Interviewer: The target is a DUF433 domain-containing protein from Bacteroidota, possibly just one domain of it.

Target sequence: MVTDYIEQKPGVLGGKAVIKGTRIGVDLILEKIGAGESIEDLLKAYPFLSKEAILACISYGASLVRNEILIDVE

Starting nanobody sequence: EVQLQASGGGFVQPGGSLRLSCAASGYTSDIGFIGWFRQAPGKEREFVSAIDVDDPSTTYYADSVKGRFTISRDNSKNTVYLQMNSLRAEDTATYYCAPLGLGPAWKYRDSPDYWGQGTQVTVSS

A model of the two together, with the target as the first chain:
């Protein structure tokens, strides 16, 4: 489950969703994937993370998008 | 420009101990993590341990070294240490330290200067 890998704590990045036990934001992971970084590159950059944690970031984003409507932004 | 220099390697018998040092020159607060890596001849460089620069109690270890190696940091000297105990022949490698993450230094990860010369650890009976 996504909640096994992701947490929000008040003292960490202002309560922003992070990978559990780290200060690495879910938004950072999604931003890098969107910019073309592979899961393999992310694991090389953060060798203490797991593929499951990175996939959980993606699933977390999918759950947020399911409940939101994106509008055109210039 | 961030420069990380690993030192403290040497020859040691199985079961012995060594402490490696990673000293930073030009170190900045945006590095996030500092990691130790090692590379044996003919093998790929592999992760050993990492420490969160802003929270030194947050540490990570490869399974092969858990319980034997301890990473720590001296804030006053801007130095990260790797205490290696119960050394085995399989730990023989060149050890490197490097910044982790996709910060500014990541763009240099393919350069020999990113990894430096490293420090040789040889465990032999």
């Amino acid at each position: 489950m996504v909640t096994d890998y992701i947490e929000q704590k008040p003292g960490v990045l202002g309560g922003k969703a992070v990978i559990k036990g780290t200060r690495i934001g879910v938004d950072l992971i999604l931003e890098k994937i969107g910019a073309g970084e592979s899961i393999e590159d992310l694991l090389k950059a953060y060798p203490f993370l797991s593929k499951e944690a990175i996939l959980a970031c993606i699933s977390y984003g999918a759950s947020l998008v399911r409940n939101e409507i994106l509008i055109d932004v210039e | 420009e961030v420069q990380l220099q690993a030192s403290g390697g040497g020859f040691v018998q199985p079961g012995g101990s060594l402490r490696l040092s990673c000293a930073a020159s030009g170190y900045t607060s945006d590095i996030g993590f500092i990691g130790w890596f090692r590379q044996a001849p003919g093998k790929e460089r592999e992760f050993v341990s990492a420490i969160d620069v802003d929270d030194p109690s947050t540490t990570y270890y490869a399974d092969s070294v858990k319980g034997r190696f301890t990473i720590s940091r001296d804030n006053s000297k801007n130095t990260v240490y790797l205490q290696m105990n119960s050394l085995r022949a399989e730990d023989t490698a060149t050890y490197y330290c490097a910044p982790l993450g996709l910060g500014p230094a990541w763009k240099y990860r393919d350069s020999p200067d990113y990894w430096g010369q490293g420090t040789q650890v040889t465990v032999s009976s």

Designer: Every structure and binding outcome here is a computed prediction, with no experimental measurement behind it.

Interviewer: Take G101I in CDR3, numbering straight along each chain. With no reliable placement for the starting nanobody, G101 has no known contacts. What's the predicted effect on binding?

Designer: Negative. The variant has no reliable placement either, so contacts can't explain the decline. We keep the starting sequence as the working design.

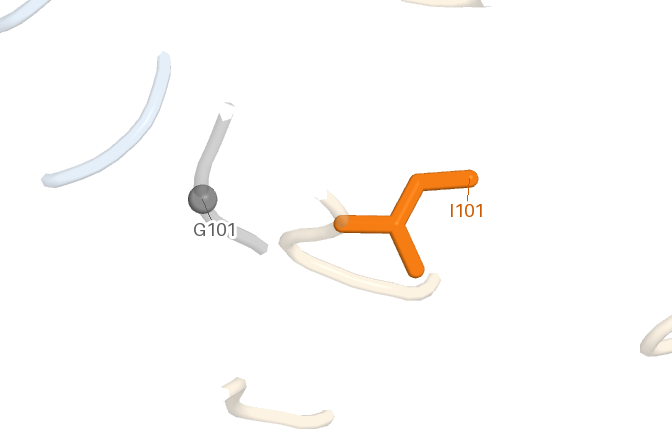
G101I, with the old binder overlaid on the new pose and no target residue near enough to draw; close-ups show old side chains gray, new ones orange and target residues blue. These views use one predicted model apiece and draw its polar contacts as dashes; the text follows the consensus of the predictions, so the two can differ.

Interviewer: Should I expect the smaller, polar replacement G101S to boost binding?

Designer: No, expect a decline. The binding mode remains uncertain, and glycine stays.

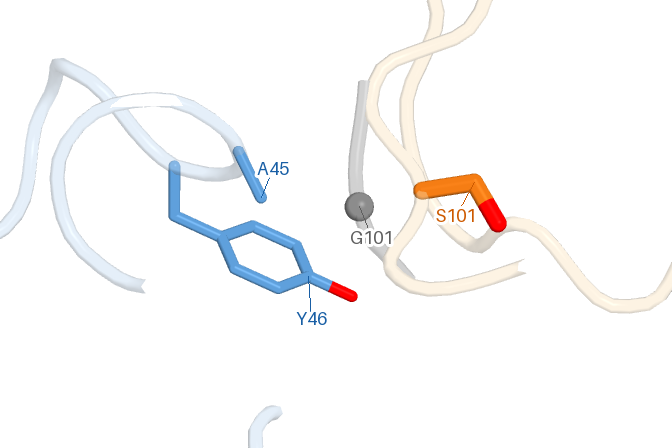
G101S beside target A45 and Y46.

Interviewer: G101A adds only a methyl group. Is it predicted to be deleterious?

Designer: Yes, deleterious, again without a trustworthy pose. Since even alanine loses ground, the loop may need glycine's backbone freedom.

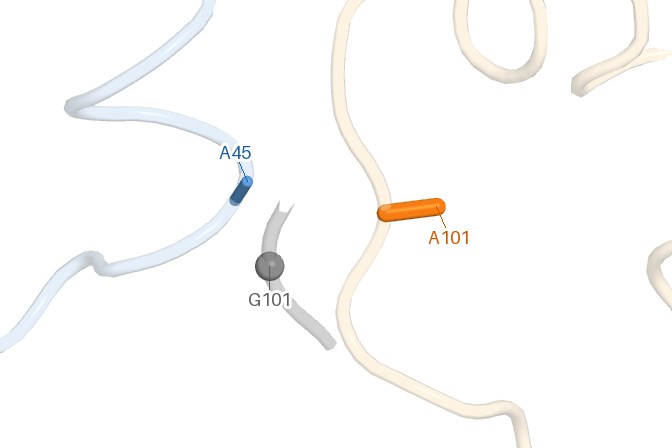
G101A near target A45, with the old binder overlaid on the new pose.

Interviewer: Its neighbor L100 also has no established contacts. Would ordering L100Q give me a better binder?

Designer: No, a worse one, by prediction. Trading a hydrocarbon for an amide may cost a useful hydrophobic surface, but there is no dependable interface to inspect. Leucine stays.

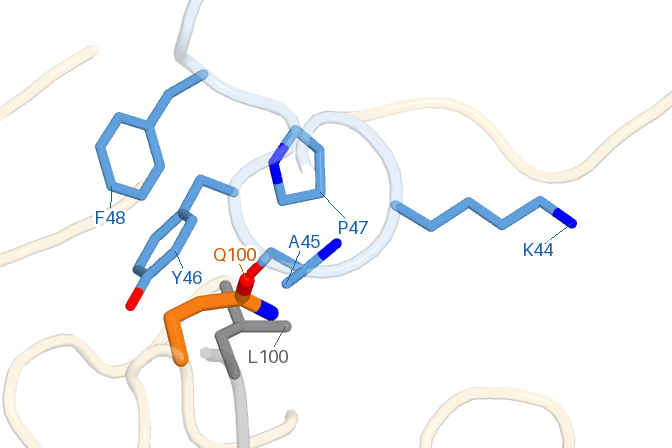
L100Q with target K44, A45, Y46, P47 and F48.

Interviewer: Back at the glycine, does G101L show enhanced predicted affinity over the working design?

Designer: No, diminished. Its placement is unresolved too, so the starting sequence still stands.

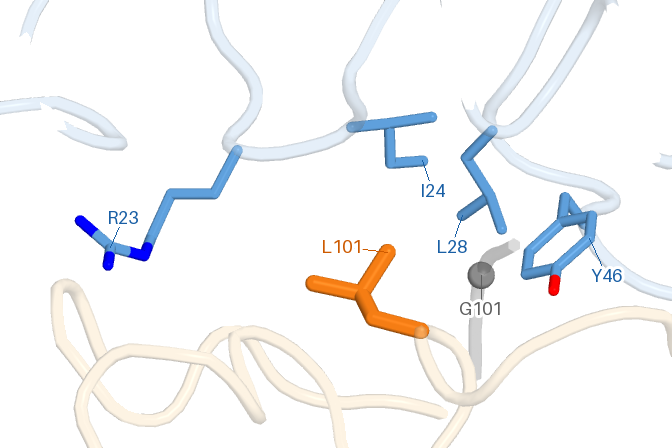
G101L with target R23, I24, L28 and Y46, the old binder overlaid on the new pose.

Interviewer: L102, also in CDR3, has no assignable partners. Is L102F a predicted improvement or a regression?

Designer: An improvement, and a credible pose emerges. F102 rests against target K32, E37, L42, A45 and Y46. Its broad ring probably covers the hydrophobic residues and the carbon stretches of the charged ones better than leucine can. This becomes the working design.

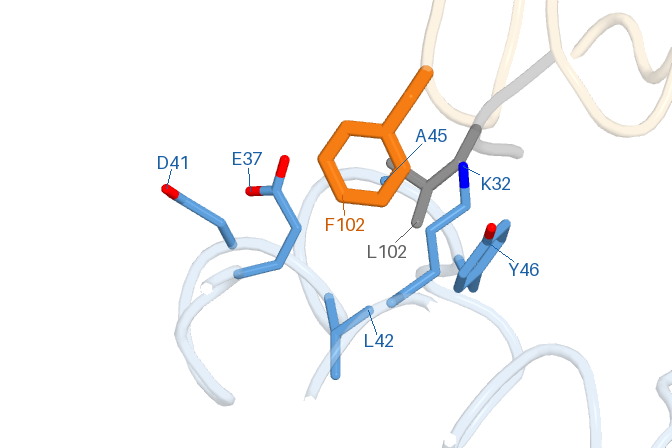
L102F among target K32, E37, D41, L42, A45 and Y46.

Interviewer: In CDR1, D30 makes no lasting contact with the target. What's the modelled effect of D30E?

Designer: Neutral. Glutamate keeps the charge and reaches farther, but finds no consistent partner either. We retain D30.

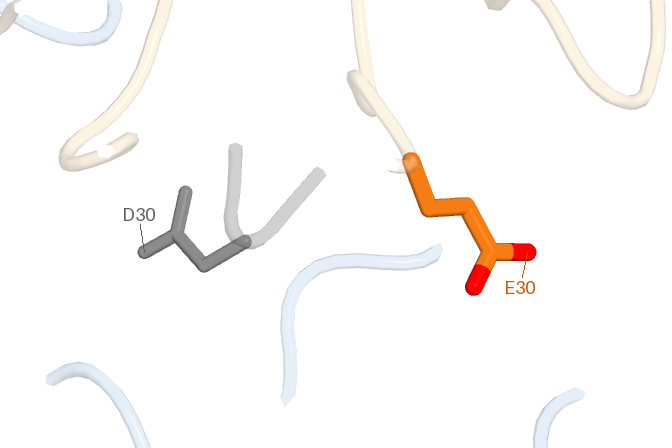
D30E, with the old binder overlaid on the new pose and no target residue near enough to draw.

Interviewer: In the working design, L100 lies against target P47 and F48. Should I expect L100V to boost binding?

Designer: No, expect a steep decline, and the pose becomes unreliable. Valine is hydrophobic but shorter, and branches next to the backbone. Together with the glutamine result, that suggests this spot needs both leucine's reach and its nonpolar tip. L100 stays.

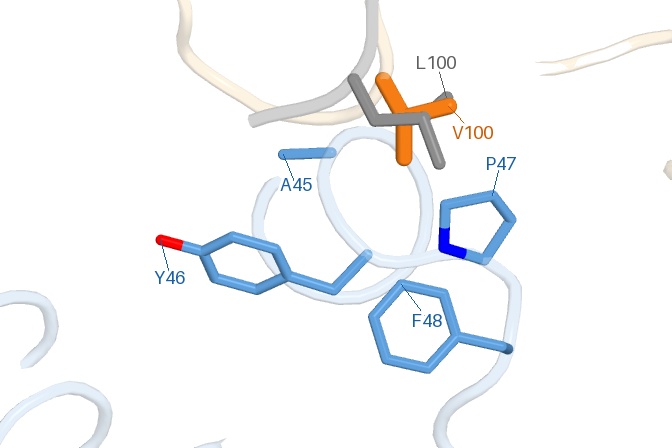
L100V overlaid on the earlier design's pose, with target A45, Y46, P47 and F48.

Interviewer: F33 in CDR1 touches target F48. Is F33Y predicted to be deleterious?

Designer: No, it is advantageous. Y33 keeps the F48 contact, adds target I24 and hydrogen-bonds to the backbone of target R23. Binder D54 also gains a salt bridge with R23. The hydroxyl plausibly supplies a polar attachment while the ring preserves the hydrophobic one. F33Y joins L102F in the working design.

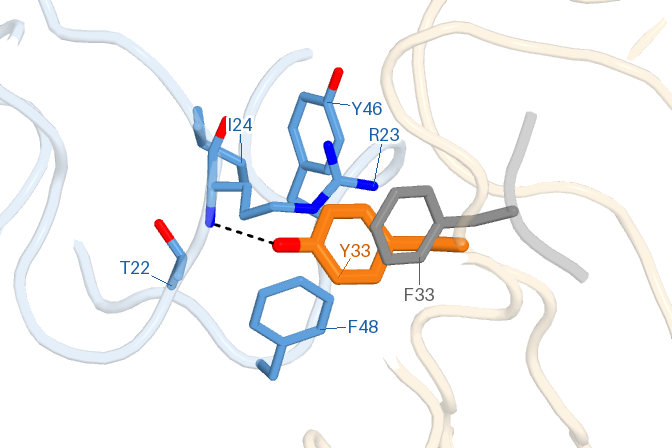
F33Y with target T22, R23, I24, Y46 and F48.

Interviewer: G101 now forms a backbone-to-backbone hydrogen bond with target A45. Would ordering G101F give me a better binder?

Designer: No, the prediction is a worse binder. The pose shifts, and F101 makes a backbone hydrogen bond to target Y46 instead. Binder G32, D54 and F102 pick up contacts with target R23, but F102 loses target K32, E37 and L42. The new contacts apparently don't make up for unseating that ring, so we keep glycine.

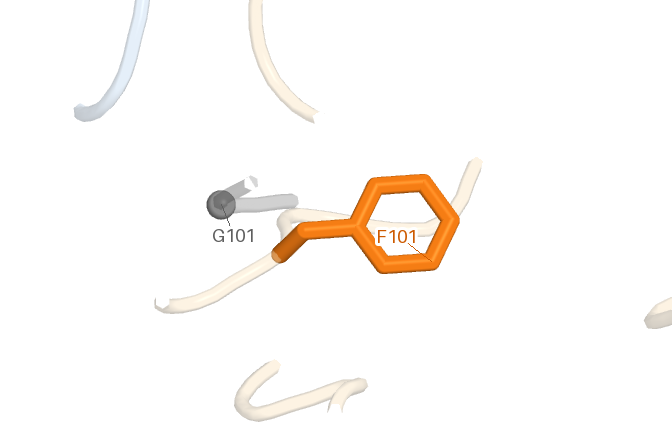
G101F, with the old binder overlaid on the new pose and no target residue near enough to draw.

Interviewer: A50 in CDR2 sits against target F48. Does A50L show enhanced predicted affinity?

Designer: No, it is greatly diminished, and the model can no longer place the nanobody with confidence. Binder Y33 and L100 already touch F48, so there is probably too little room for leucine. Alanine stays.

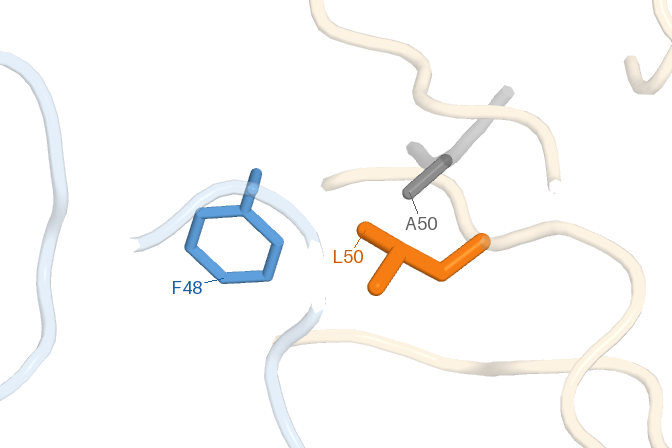
A50L beside target F48.

Interviewer: F102 contacts target K32, E37, L42, A45 and Y46. Is F102Q a predicted improvement or a regression?

Designer: A large regression, leaving no convincing pose. Glutamine could in principle hydrogen-bond to the charged residues, but it lacks a broad nonpolar face. With leucine also inferior, the site seems to favor an aromatic ring, and F102 remains.

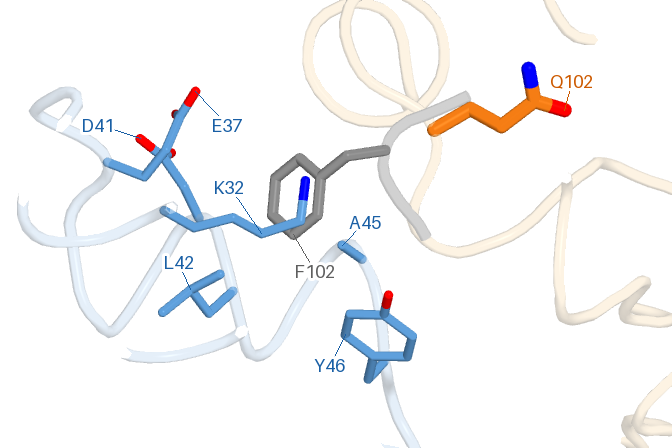
F102Q among target K32, E37, D41, L42, A45 and Y46.

Interviewer: Consider G101N, at the glycine whose backbone bonds to target A45. What's the predicted effect?

Designer: Strongly negative, and the placement becomes doubtful. Asparagine can often adopt backbone angles typical of glycine, yet it doesn't substitute here. Perhaps any side chain crowds this close approach to the target. The working design is unchanged.

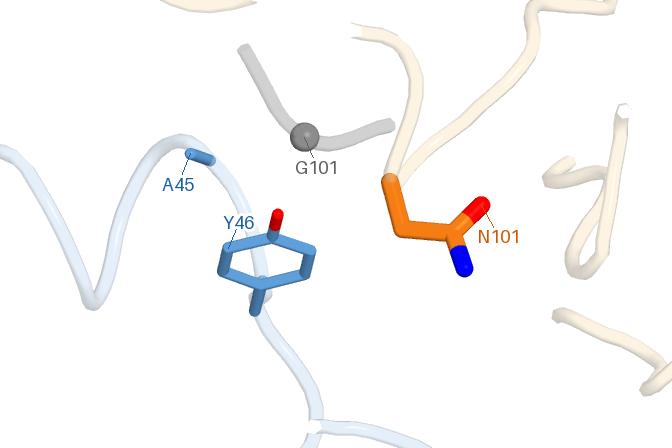
G101N beside target A45 and Y46.

Interviewer: T58 in CDR2 only grazes target G21. Should I expect T58Y to boost binding?

Designer: Yes, a boost is likely. Y58 lies along target G21, T22 and R23, and binder D55 gains contact with R23. The larger ring seems to cover a stretch of loop that threonine can hardly reach. Y33 loses its hydrogen bond to the R23 backbone, so that bond appears dispensable here. T58Y is carried forward alongside F33Y and L102F.

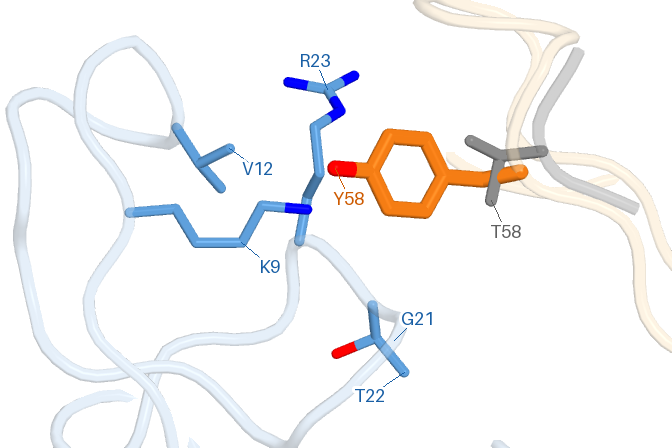
T58Y with target K9, V12, G21, T22 and R23.

Interviewer: With those three in place, G101 still bonds to the backbone of target A45. Is G101L predicted to be deleterious in this setting?

Designer: Yes, severely. L101 merely brushes A45, and the hydrogen bond is gone. Binder R109 gains contact with target K44, while F102 loses target E37. Leucine probably disturbs how the loop sits, and the additions elsewhere don't rescue it. Glycine stays.

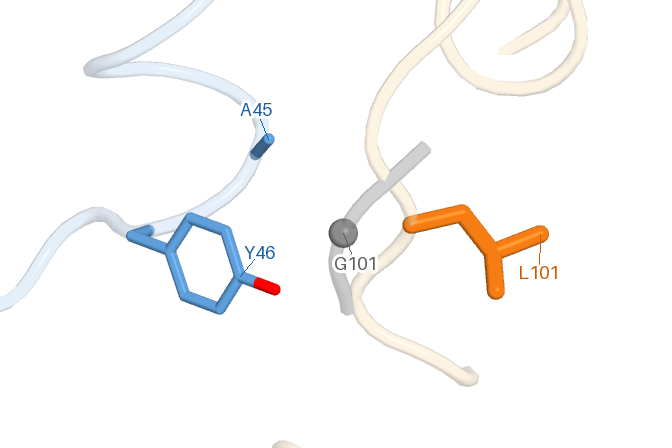
G101L beside target A45 and Y46.

Interviewer: A50 touches target F48 with its lone methyl group. Would ordering A50G give me a better binder?

Designer: No, an equivalent one is expected. G50 has no persistent target contact, so the methyl apparently contributes little. Given the leucine result, staying small seems to matter more than touching F48. We retain alanine.

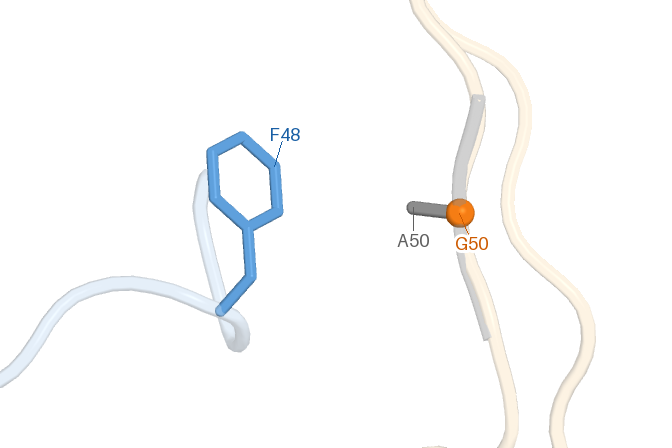
A50G beside target F48.

Interviewer: Which design comes out best overall?

Designer: F33Y/T58Y/L102F. It is predicted to bind far better than the start, though confidence in its modelled interface is only moderate.

Final sequence: EVQLQASGGGFVQPGGSLRLSCAASGYTSDIGYIGWFRQAPGKEREFVSAIDVDDPSYTYYADSVKGRFTISRDNSKNTVYLQMNSLRAEDTATYYCAPLGFGPAWKYRDSPDYWGQGTQVTVSS

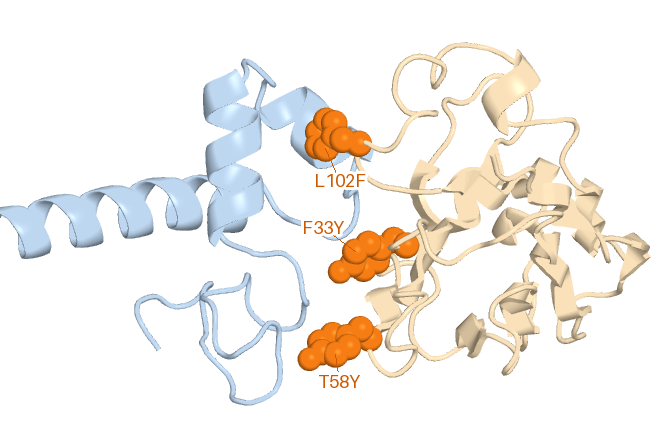
The whole final complex, with the target pale blue, the binder pale orange and side chains that differ from the start as orange spheres.

Interviewer: What does this target want from a binder?

Designer: The predictions favor hydrophobic and aromatic coverage of three neighboring areas. The first, formed by target K32, E37, L42, A45 and Y46, takes phenylalanine at binder position 102. Beside it, glycine at 101 bonds to the backbone of target A45.

The second is target P47 and F48, both met by binder L100 and framework F47. Framework F37 adds contact with P47, while binder Y33 spans target I24, Y46 and F48. Tyrosine is favored over phenylalanine at 33, and position 50 suits alanine or glycine.

The third is the target loop from G21 to R23, which favors tyrosine at 58. Binder Y60 hydrogen-bonds to the G21 backbone and touches target T22 and F48.

Charge pairs complete the model, binder D52 with target R23 and binder R109 with target D41, while binder W106 leans on target D41, K44 and A45. No variant tests those three binder positions or the framework contacts, so their importance is less certain.

The predictions argue against replacing G101, adding bulk at 50, shortening L100, or putting a polar residue such as glutamine at 100 or 102.